# Tuning a nanobody against a Panacea domain protein

The target is the antitoxin SocA-like Panacea domain-containing protein from *Pseudidiomarina marina*.

Target sequence: MGLIMLSNDVFAKALLQRAESKHISVDNLKLQKLTYYCQGYHLAIYKEPAFDGEICAWEHGPVVSELYNTYRGFGSTCIISQADTDYFSEISESVQHIVDWVLETYGRVGSWTLRNKTHQERPWLSHYDSETCKADNRVITHTELQSFFKENLVAAQDSYLAALLDSVESEAIDVPEHIQNEDQFYAWIMDDSQS

Starting nanobody, numbered sequentially along its chain: QVQLVESGGGSVQAGGSLRLSCAASGYIYSIVAMAWFRQAPGKGDERVAVILTDSGSTNYADSVKGRFTISQDNAKNTVYLQMNSLKPEDTALYYCASIRRLTTRRIRYNWGQGTQVTVSS

Predicted complex (target, then binder):
Amino acid sequence: MGLIMLSNDVFAKALLQRAESKHISVDNLKLQKLTYYCQGYHLAIYKEPAFDGEICAWEHGPVVSELYNTYRGFGSTCIISQADTDYFSEISESVQHIVDWVLETYGRVGSWTLRNKTHQERPWLSHYDSETCKADNRVITHTELQSFFKENLVAAQDSYLAALLDSVESEAIDVPEHIQNEDQFYAWIMDDSQS
Amino acid sequence: QVQLVESGGGSVQAGGSLRLSCAASGYIYSIVAMAWFRQAPGKGDERVAVILTDSGSTNYADSVKGRFTISQDNAKNTVYLQMNSLKPEDTALYYCASIRRLTTRRIRYNWGQGTQVTVSS
């Protein structure tokens, strides 16, 4: 099996299932913001996305458009989980840690408050132009998310997130500076005959 | 997060063959390569074989080239090391590794616990 990214659909089901077990109410607007925070912190700590799919800057903050459309039938009411399967136990430990932390930190914050918070954050501000007020499908890149949430991670001084980051950084290996492209990277991986 | 479990080790006479397996589980999404390493008594670690997960391209240490073959079964998230024409010098703890790409500039290894191979003369 090659590299397979967790689908945004499975991620959302796991998040909603875990929120329900913690008695946290989640409507579609809040789902989008919690999903954004999960992706951002996962990128900042693990240097990998938590799920596939693009996050776009919409009028009411960052959104994964497919997830928004999947849950639009609830309108502004709380999403009711329909999971017969334990989705949360099936996602990776890194995603589980981030989901739990995000739910504990932001899960009980009102949907509109979270939306307003994202309007003051660089990832959304860099891609939304209020003068046009268009529903532009503007992608917030993984690099932008990783950079911003790394700053937030450091500023927050949260001991749990710091412990997660320490476990990752103590074991990571830097690619040598002379490796400048993908062909050189894979040649470098292959060429370690002395190890 | 990534768990690697080796199997297939044991004792064999010189000239014999063994096939090692390494099953990967957990979060495997960023794995770009799998490798087999060995540690002989009193010696440092040696990477004996590597395979790129996407292309299937391989490379081998000079000491095993022509005798060992690394392969993968992506459906089972498993890599294999076929070891032929074994020599007493091949006696070692064999362990697999996953190589994950964390960013464009950073990688991470995950290690199995290993399986013992003993080649008697």
């Amino acid at each position: 099996m090659g590299l397979i990214m967790l689908s945004n659909d499975v991620f959302a089901k796991a998040l909603l299932q875990r929120a329900e077990s913690k008695h946290i109410s989640v409507d579609n607007l809040k789902l989008q913001k919690l999903t954004y925070y999960c992706q951002g912190y996962h990128l900042a700590i693990y240097k990998e996305p938590a799920f596939d799919g693009e996050i776009c800057a919409w009028e009411h903050g960052p959104v994964v458009s497919e997830l928004y459309n999947t849950y639009r039938g609830f309108g502004s009411t709380c999403i009711i989980s329909q999971a017969d399967t334990d989705y949360f136990s099936e996602i990776s430990e890194s995603v589980q840690h981030i989901v739990d932390w995000v739910l504990e930190t932001y899960g009980r914050v009102g949907s509109w408050t979270l939306r307003n918070k994202t309007h003051q954050e660089r990832p959304w501000l860099s891609h939304y132009d209020s003068e046009t007020c268009k529903a532009d499908n503007r992608v917030i890149t993984h690099t932008e998310l990783q950079s911003f949430f790394k700053e937030n991670l450091v500023a927050a001084q949260d001991s749990y997130l710091a412990a997660l980051l320490d476990s990752v950084e103590s074991e990571a290996i830097d690619v040598p500076e002379h490796i400048q492209n993908e062909d050189q990277f894979y040649a470098w991986i292959m060429d370690d005959s002395q190890s | 997060q990534v768990q690697l479990v080796e199997s297939g080790g044991g004792s064999v006479q010189a000239g014999g063959s063994l096939r090692l397996s390494c099953a990967a589980s957990g979060y495997i999404y960023s794995i770009v390569a799998m490798a087999w390493f060995r540690q002989a008594p009193g010696k440092g670690d040696e990477r004996v074989a590597v395979i790129l997960t996407d292309s299937g391209s391989t490379n081998y240490a000079d000491s095993v080239k022509g005798r060992f073959t690394i392969s993968q079964d992506n459906a089972k998230n498993t890599v294999y090391l076929q070891m032929n024409s074994l020599k007493p010098e091949d006696t070692a703890l064999y362990y697999c590794a996953s190589i994950r790409r964390l960013t464009t500039r950073r990688i991470r290894y995950n290690w199995g616990q290993g399986t013992q191979v003993t080649v008697s003369s």

All structures and binding effects described here are computed by a model, not measured.

## The CDR loops

What happens with Thr103→Ser in the nanobody's CDR3? Predicted binding is about the same, so the starting sequence remains the working design. Neither residue holds a steady contact with the target. The pose shifts and binder Tyr27 settles against target Met5 and Pro49, with no net benefit.

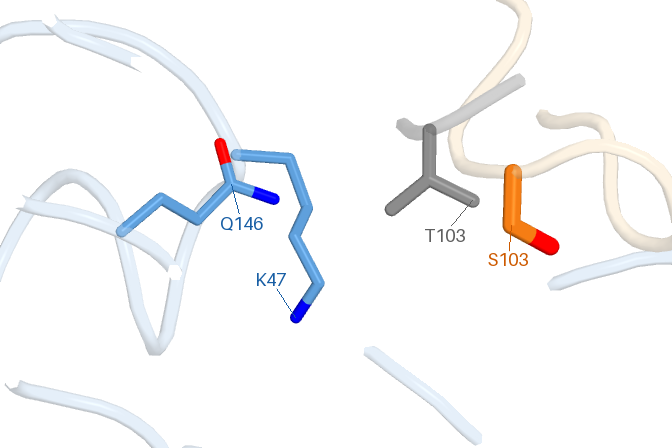
Thr103→Ser near target Lys47 and Gln146, with the old side chain in gray, the new one in orange and target residues in blue. In every panel, a dashed line is a polar contact in that particular model; a bond that most other predictions lack is treated as absent in the text.

What about Tyr29→Leu in CDR1 with Arg100→Tyr in CDR3? The pair has little predicted effect and is set aside. Neither position engages the target consistently before or after, although the pose moves and binder Arg106 finds a salt bridge to target Glu169.

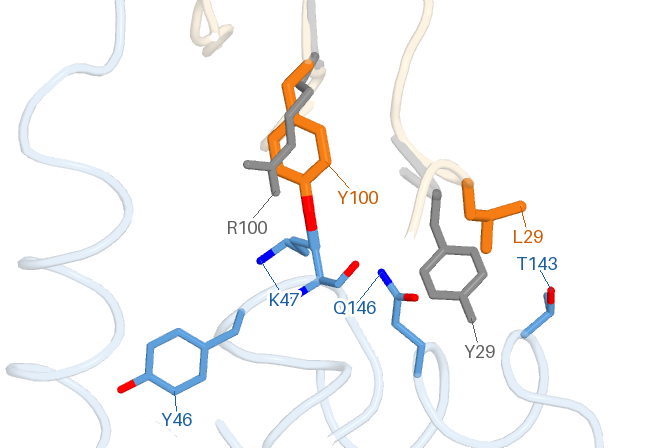
Tyr29→Leu and Arg100→Tyr, with the old binder overlaid on the new pose and target Tyr46, Lys47, Thr143 and Gln146 drawn.

How does Tyr27→Val in CDR1 fare alongside Thr58→Val in CDR2? Predicted binding stays level, and neither mutation is kept. Val27 rests against target Glu93, but binder Arg108 loses its packing against target Glu171. Position 58 only grazes target Met190 with either side chain.

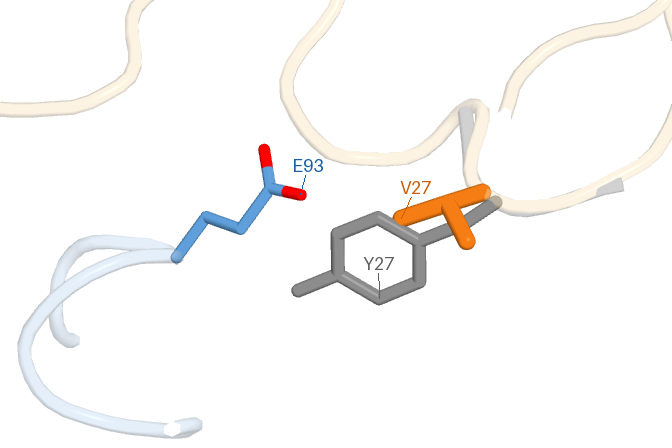
Tyr27→Val beside target Glu93, with the old binder overlaid on the new pose.

And Tyr27→Ile on its own? No real change is predicted, and the working design stands. Like the tyrosine, the isoleucine makes no lasting target contact, so its hydrophobic surface probably goes unused.

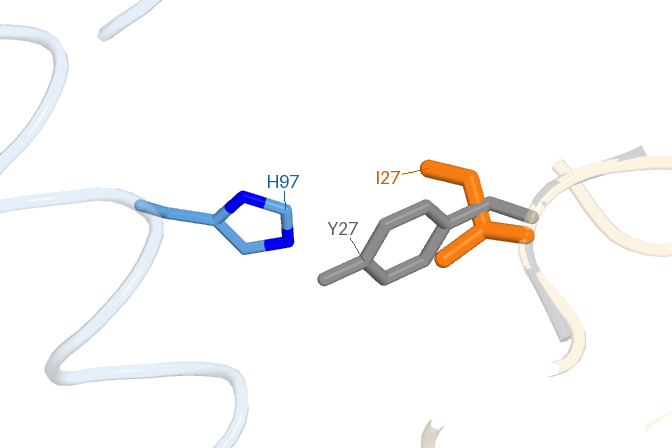
Tyr27→Ile near target His97, with the old binder overlaid on the new pose.

What follows from Tyr29→Gly in CDR1 with Asn59→Asp in CDR2? This step is predicted to strengthen binding, and both mutations enter the working design. Position 29 still has no steady partner. Asn59 had hydrogen-bonded to the backbone of target Met190, which Asp59 only brushes. Meanwhile, the binder's framework Arg47 gains a salt bridge with target Asp192. That charge pairing may account for the gain, but neither mutation can be credited separately.

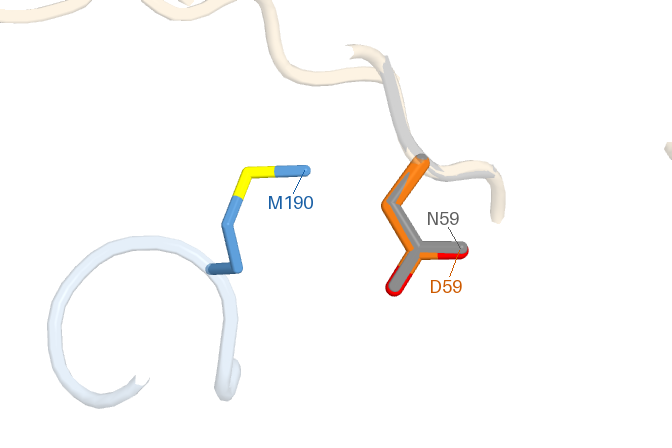
Asn59→Asp beside target Met190, with the old binder overlaid on the new pose.

## Around target Glu93 and Glu171

What does Tyr27→Ser do together with Arg108→Ala in CDR3? The result is a predicted gain, and both are carried forward. Tyr27 had only skimmed target Gln96, and Ser27 has no regular contact. Arg108 had formed salt bridges with target Glu93 and Glu171 and a hydrogen bond to Ser167, whereas Ala108 simply lies against Glu171.

Those losses look costly, but binder Arg100 now pairs with target Glu171, and binder Thr103 meets target Ser94. Perhaps one arginine is dispensable when another can serve the same acidic patch, though the two mutations were not tested apart.

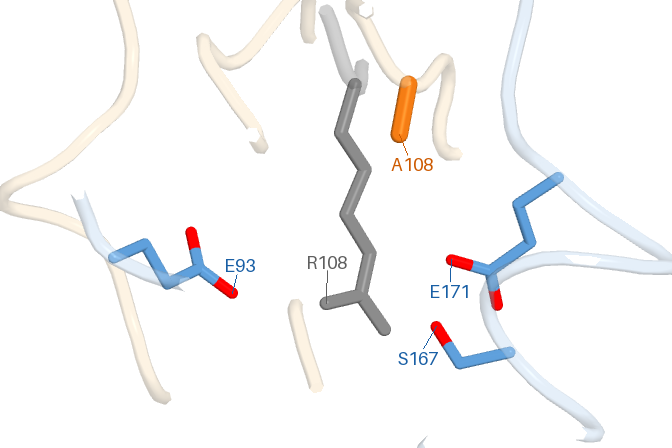
Arg108→Ala among target Glu93, Ser167 and Glu171.

How does the interface respond to Leu102→Lys in CDR3? The mutation is predicted to weaken binding and is dropped. Backbone hydrogen bonding to target Ser94 survives, but the leucine's packing against target Tyr46 and Glu93 disappears. Despite the nearby glutamates, the lysine forms no salt bridge, so its charge may bring nothing to offset that loss.

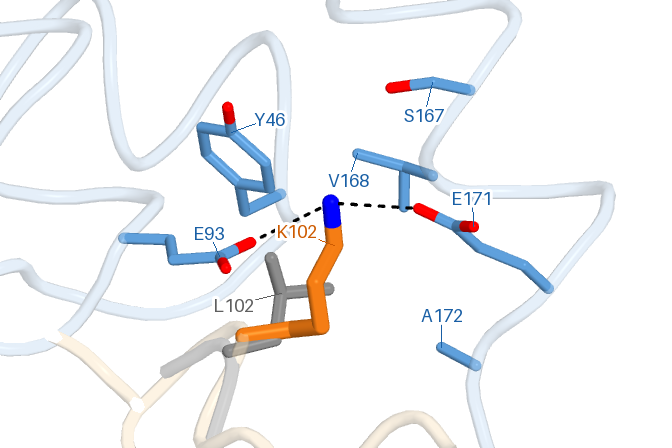
Leu102→Lys with target Tyr46, Glu93, Val168, Glu171 and Ala172.

## The middle of CDR3 and target Glu48 and Val175

What comes of combining Thr103→Val with Arg105→Asn? A predicted loss follows, so the working design is unchanged. By this stage, Thr103 hydrogen-bonds to target Glu48. Valine lacks the necessary hydroxyl and, in a shifted pose, sits against target Ala163 and Leu164.

Asn105 keeps the backbone pairing with target Val175, but loses arginine's packing against Glu48 and Val175 and its hydrogen bonds to Glu48 and the backbones of Pro176 and Ile179. The missing hydroxyl, the shorter side chain or both could be responsible.

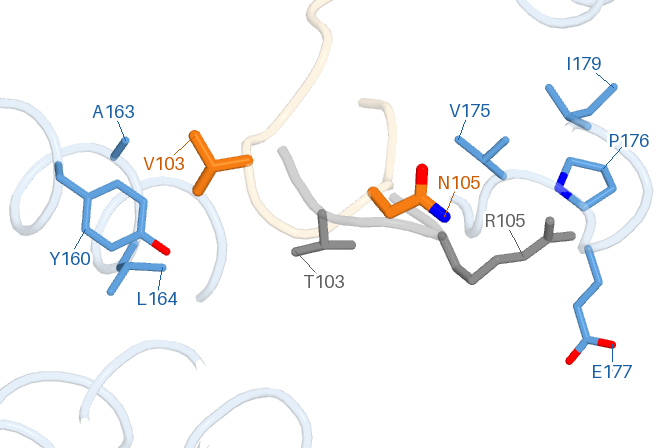
Arg105→Asn and Thr103→Val with target Ala163, Leu164, Val175, Pro176 and Ile179.

What if the only mutation is Arg105→Tyr? It is predicted to strengthen binding and joins the working design. Tyrosine also gives up the bonds to target Pro176 and Ile179 while keeping the backbone pairing with Val175. Unlike asparagine, it stays against target Glu48, adds packing with Leu3 and Met5, and hydrogen-bonds to the Leu3 backbone. An aromatic ring with a polar tip seems to suit this hydrophobic stretch near the target's N-terminus.

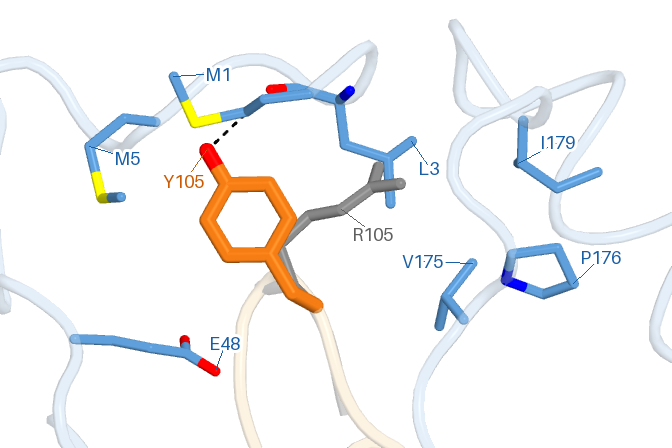
Arg105→Tyr with target Leu3, Met5, Glu48 and Val175.

Where does the reversal Tyr105→Arg lead when paired with Ala108→Ile? Predicted binding hardly moves, and the working design keeps Tyr105 and Ala108. Arginine recovers its bonds to the backbones of target Pro176 and Ile179 but loses Met5. Ile108 reaches target Ala172 as well as Glu171. Since tyrosine was favored in the single comparison, the isoleucine's extra packing may be compensating for its removal.

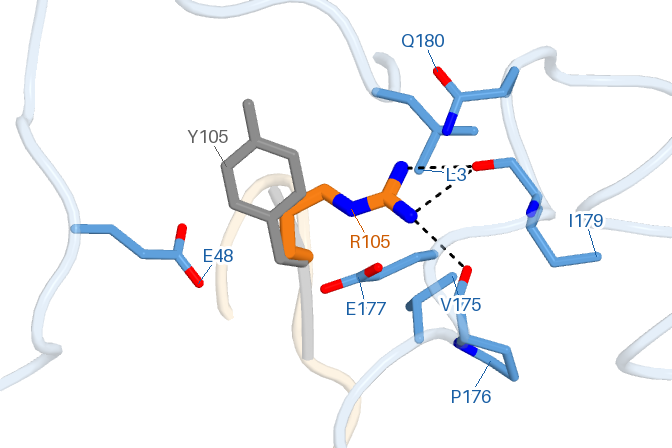
Tyr105→Arg with target Leu3, Glu48, Val175, Pro176 and Ile179.

And when Tyr105→Arg comes with Thr103→Ser? The predicted loss is large, and the pair is discarded. Ser103 keeps the hydrogen bond to target Glu48 but loses threonine's packing against Tyr46 and Glu48. Arg105 regains its bonds to target Pro176 and Ile179 but lets go of Leu3 and Met5. Thinning the packing at two nearby positions may loosen the loop, although the contacts do not fully explain the size of the loss.

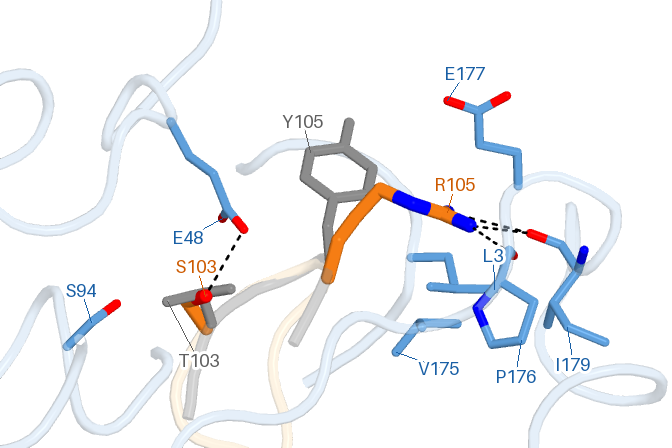
Tyr105→Arg and Thr103→Ser with target Leu3, Glu48, Ser94 and Val175.

## The target helices bearing Glu93 and Phe185

What is the joint effect of Gly29→Pro, Leu52→Ala, Leu102→Ile and Thr103→Ser? Together they give a predicted gain, and all are adopted. Pro29 has no steady contact. Ala52, in CDR2, gives up most of leucine's contact with target Tyr186, Ile189 and Met190. Ile102 retains target Glu93 and the backbone bonds to Ser94, but leaves Val168 and Ala172. Ser103 again keeps only the hydrogen bond to target Glu48.

These local changes do not explain a gain. However, the backbones of binder Thr104 and Tyr105 now hydrogen-bond to target Glu48, and Thr104 meets target Met5, which suggests a better-seated CDR3.

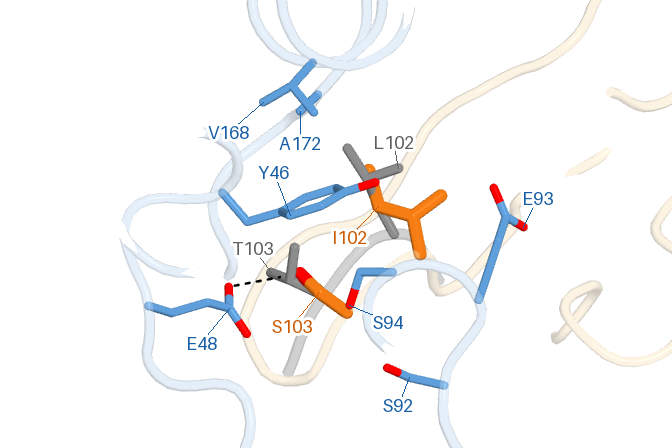
Leu102→Ile and Thr103→Ser with target Tyr46, Glu48, Glu93, Ser94, Val168 and Ala172.

How do Ser30→Arg in CDR1 and Ile107→Arg in CDR3 fare? They are predicted to weaken binding greatly and are not kept. The model cannot place this binder reliably, so only the old contacts offer clues. Ser30 hydrogen-bonds to target Glu93. Ile107 pairs its backbone with target Ile173 and nestles among Ile173, Phe185, Trp188 and Ile189. Burying a charge in that hydrophobic pocket is a plausible cause, though Arg30 may contribute.

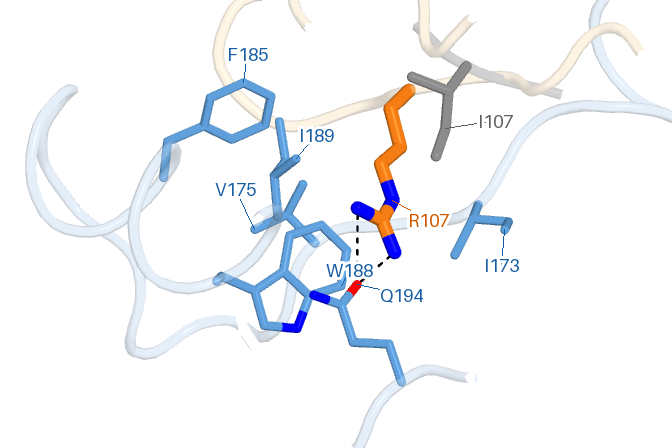
Ile107→Arg among target Ile173, Phe185, Trp188 and Ile189.

What does the reversal Ile102→Leu do by itself? It brings a predicted loss, so isoleucine stays. The backbone bonds to target Ser94 persist, but leucine leans on target Ala172 instead of Glu93. This step isolates a preference for isoleucine in the working design, perhaps because branching close to the backbone helps hold it against Glu93.

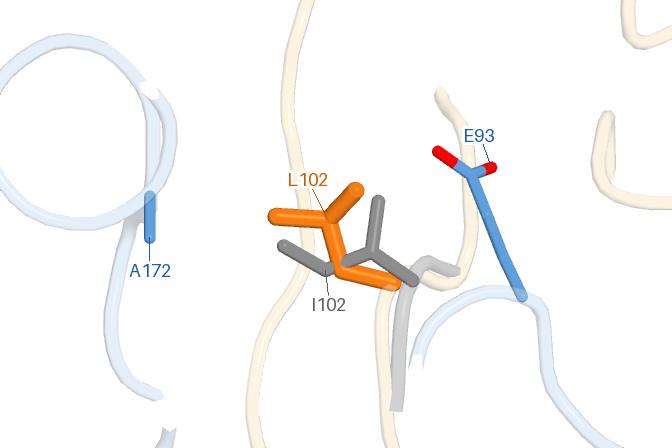
Ile102→Leu with target Glu93 and Ala172.

What about Val32→Phe in CDR1 with Arg101→Val in CDR3? Binding is predicted to weaken, and neither is retained. Phe32 adds target Met1 and Ile189 to the existing contacts with Phe185 and Tyr186. Val101 still touches target Phe185 but cannot make arginine's salt bridge to Glu182, and binder Ile107 loses target Ile189. The missing charge pair or crowding by the larger ring may outweigh the added packing.

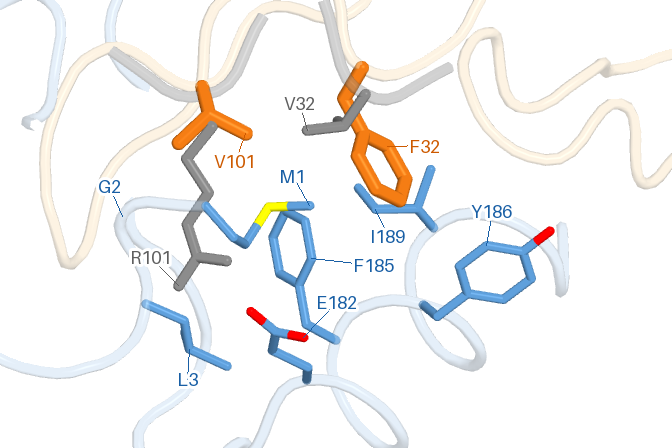
Val32→Phe and Arg101→Val with target Met1, Glu182, Phe185, Tyr186 and Ile189.

## The whole interface

The best design carries Tyr27→Ser, Tyr29→Pro, Leu52→Ala, Asn59→Asp, Leu102→Ile, Thr103→Ser, Arg105→Tyr and Arg108→Ala. It shows a large predicted gain over the start, and its interface is modelled with confidence.

Final sequence: QVQLVESGGGSVQAGGSLRLSCAASGSIPSIVAMAWFRQAPGKGDERVAVIATDSGSTDYADSVKGRFTISQDNAKNTVYLQMNSLKPEDTALYYCASIRRISTYRIAYNWGQGTQVTVSS

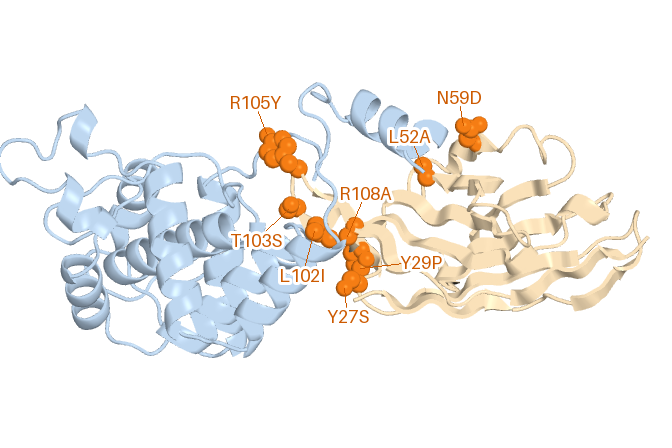
The final complex, with the target in pale blue, the binder in pale orange and side chains that differ from the start as orange spheres.

The predictions favor a CDR3 whose backbone pairs with the target's: binder position 102 with Ser94, 105 with Val175 and 107 with Ile173. They also favor hydrophobic side chains against the target's Phe185–Met190 stretch, supplied by binder Ile107, Val32, Val50 and Ile99, though the last two were never varied. Single mutations support isoleucine at 102, against target Glu93, and tyrosine at 105, against target Leu3 and Met5.

Around this core, binder Arg47, Arg100, Arg101 and Arg106 pair with target Asp192, Glu93, Glu182 and Asp174, respectively. Small hydroxyl-bearing residues at binder positions 30 and 103 reach target Glu93 and Glu48, while binder position 108 needs no charge.

The predictions disfavor lysine at 102. On the less direct evidence of paired mutations, they also warn against arginines at 30 and 107, a bulky residue at 32 combined with losing Arg101, and giving up contacts at 103 and 105 together.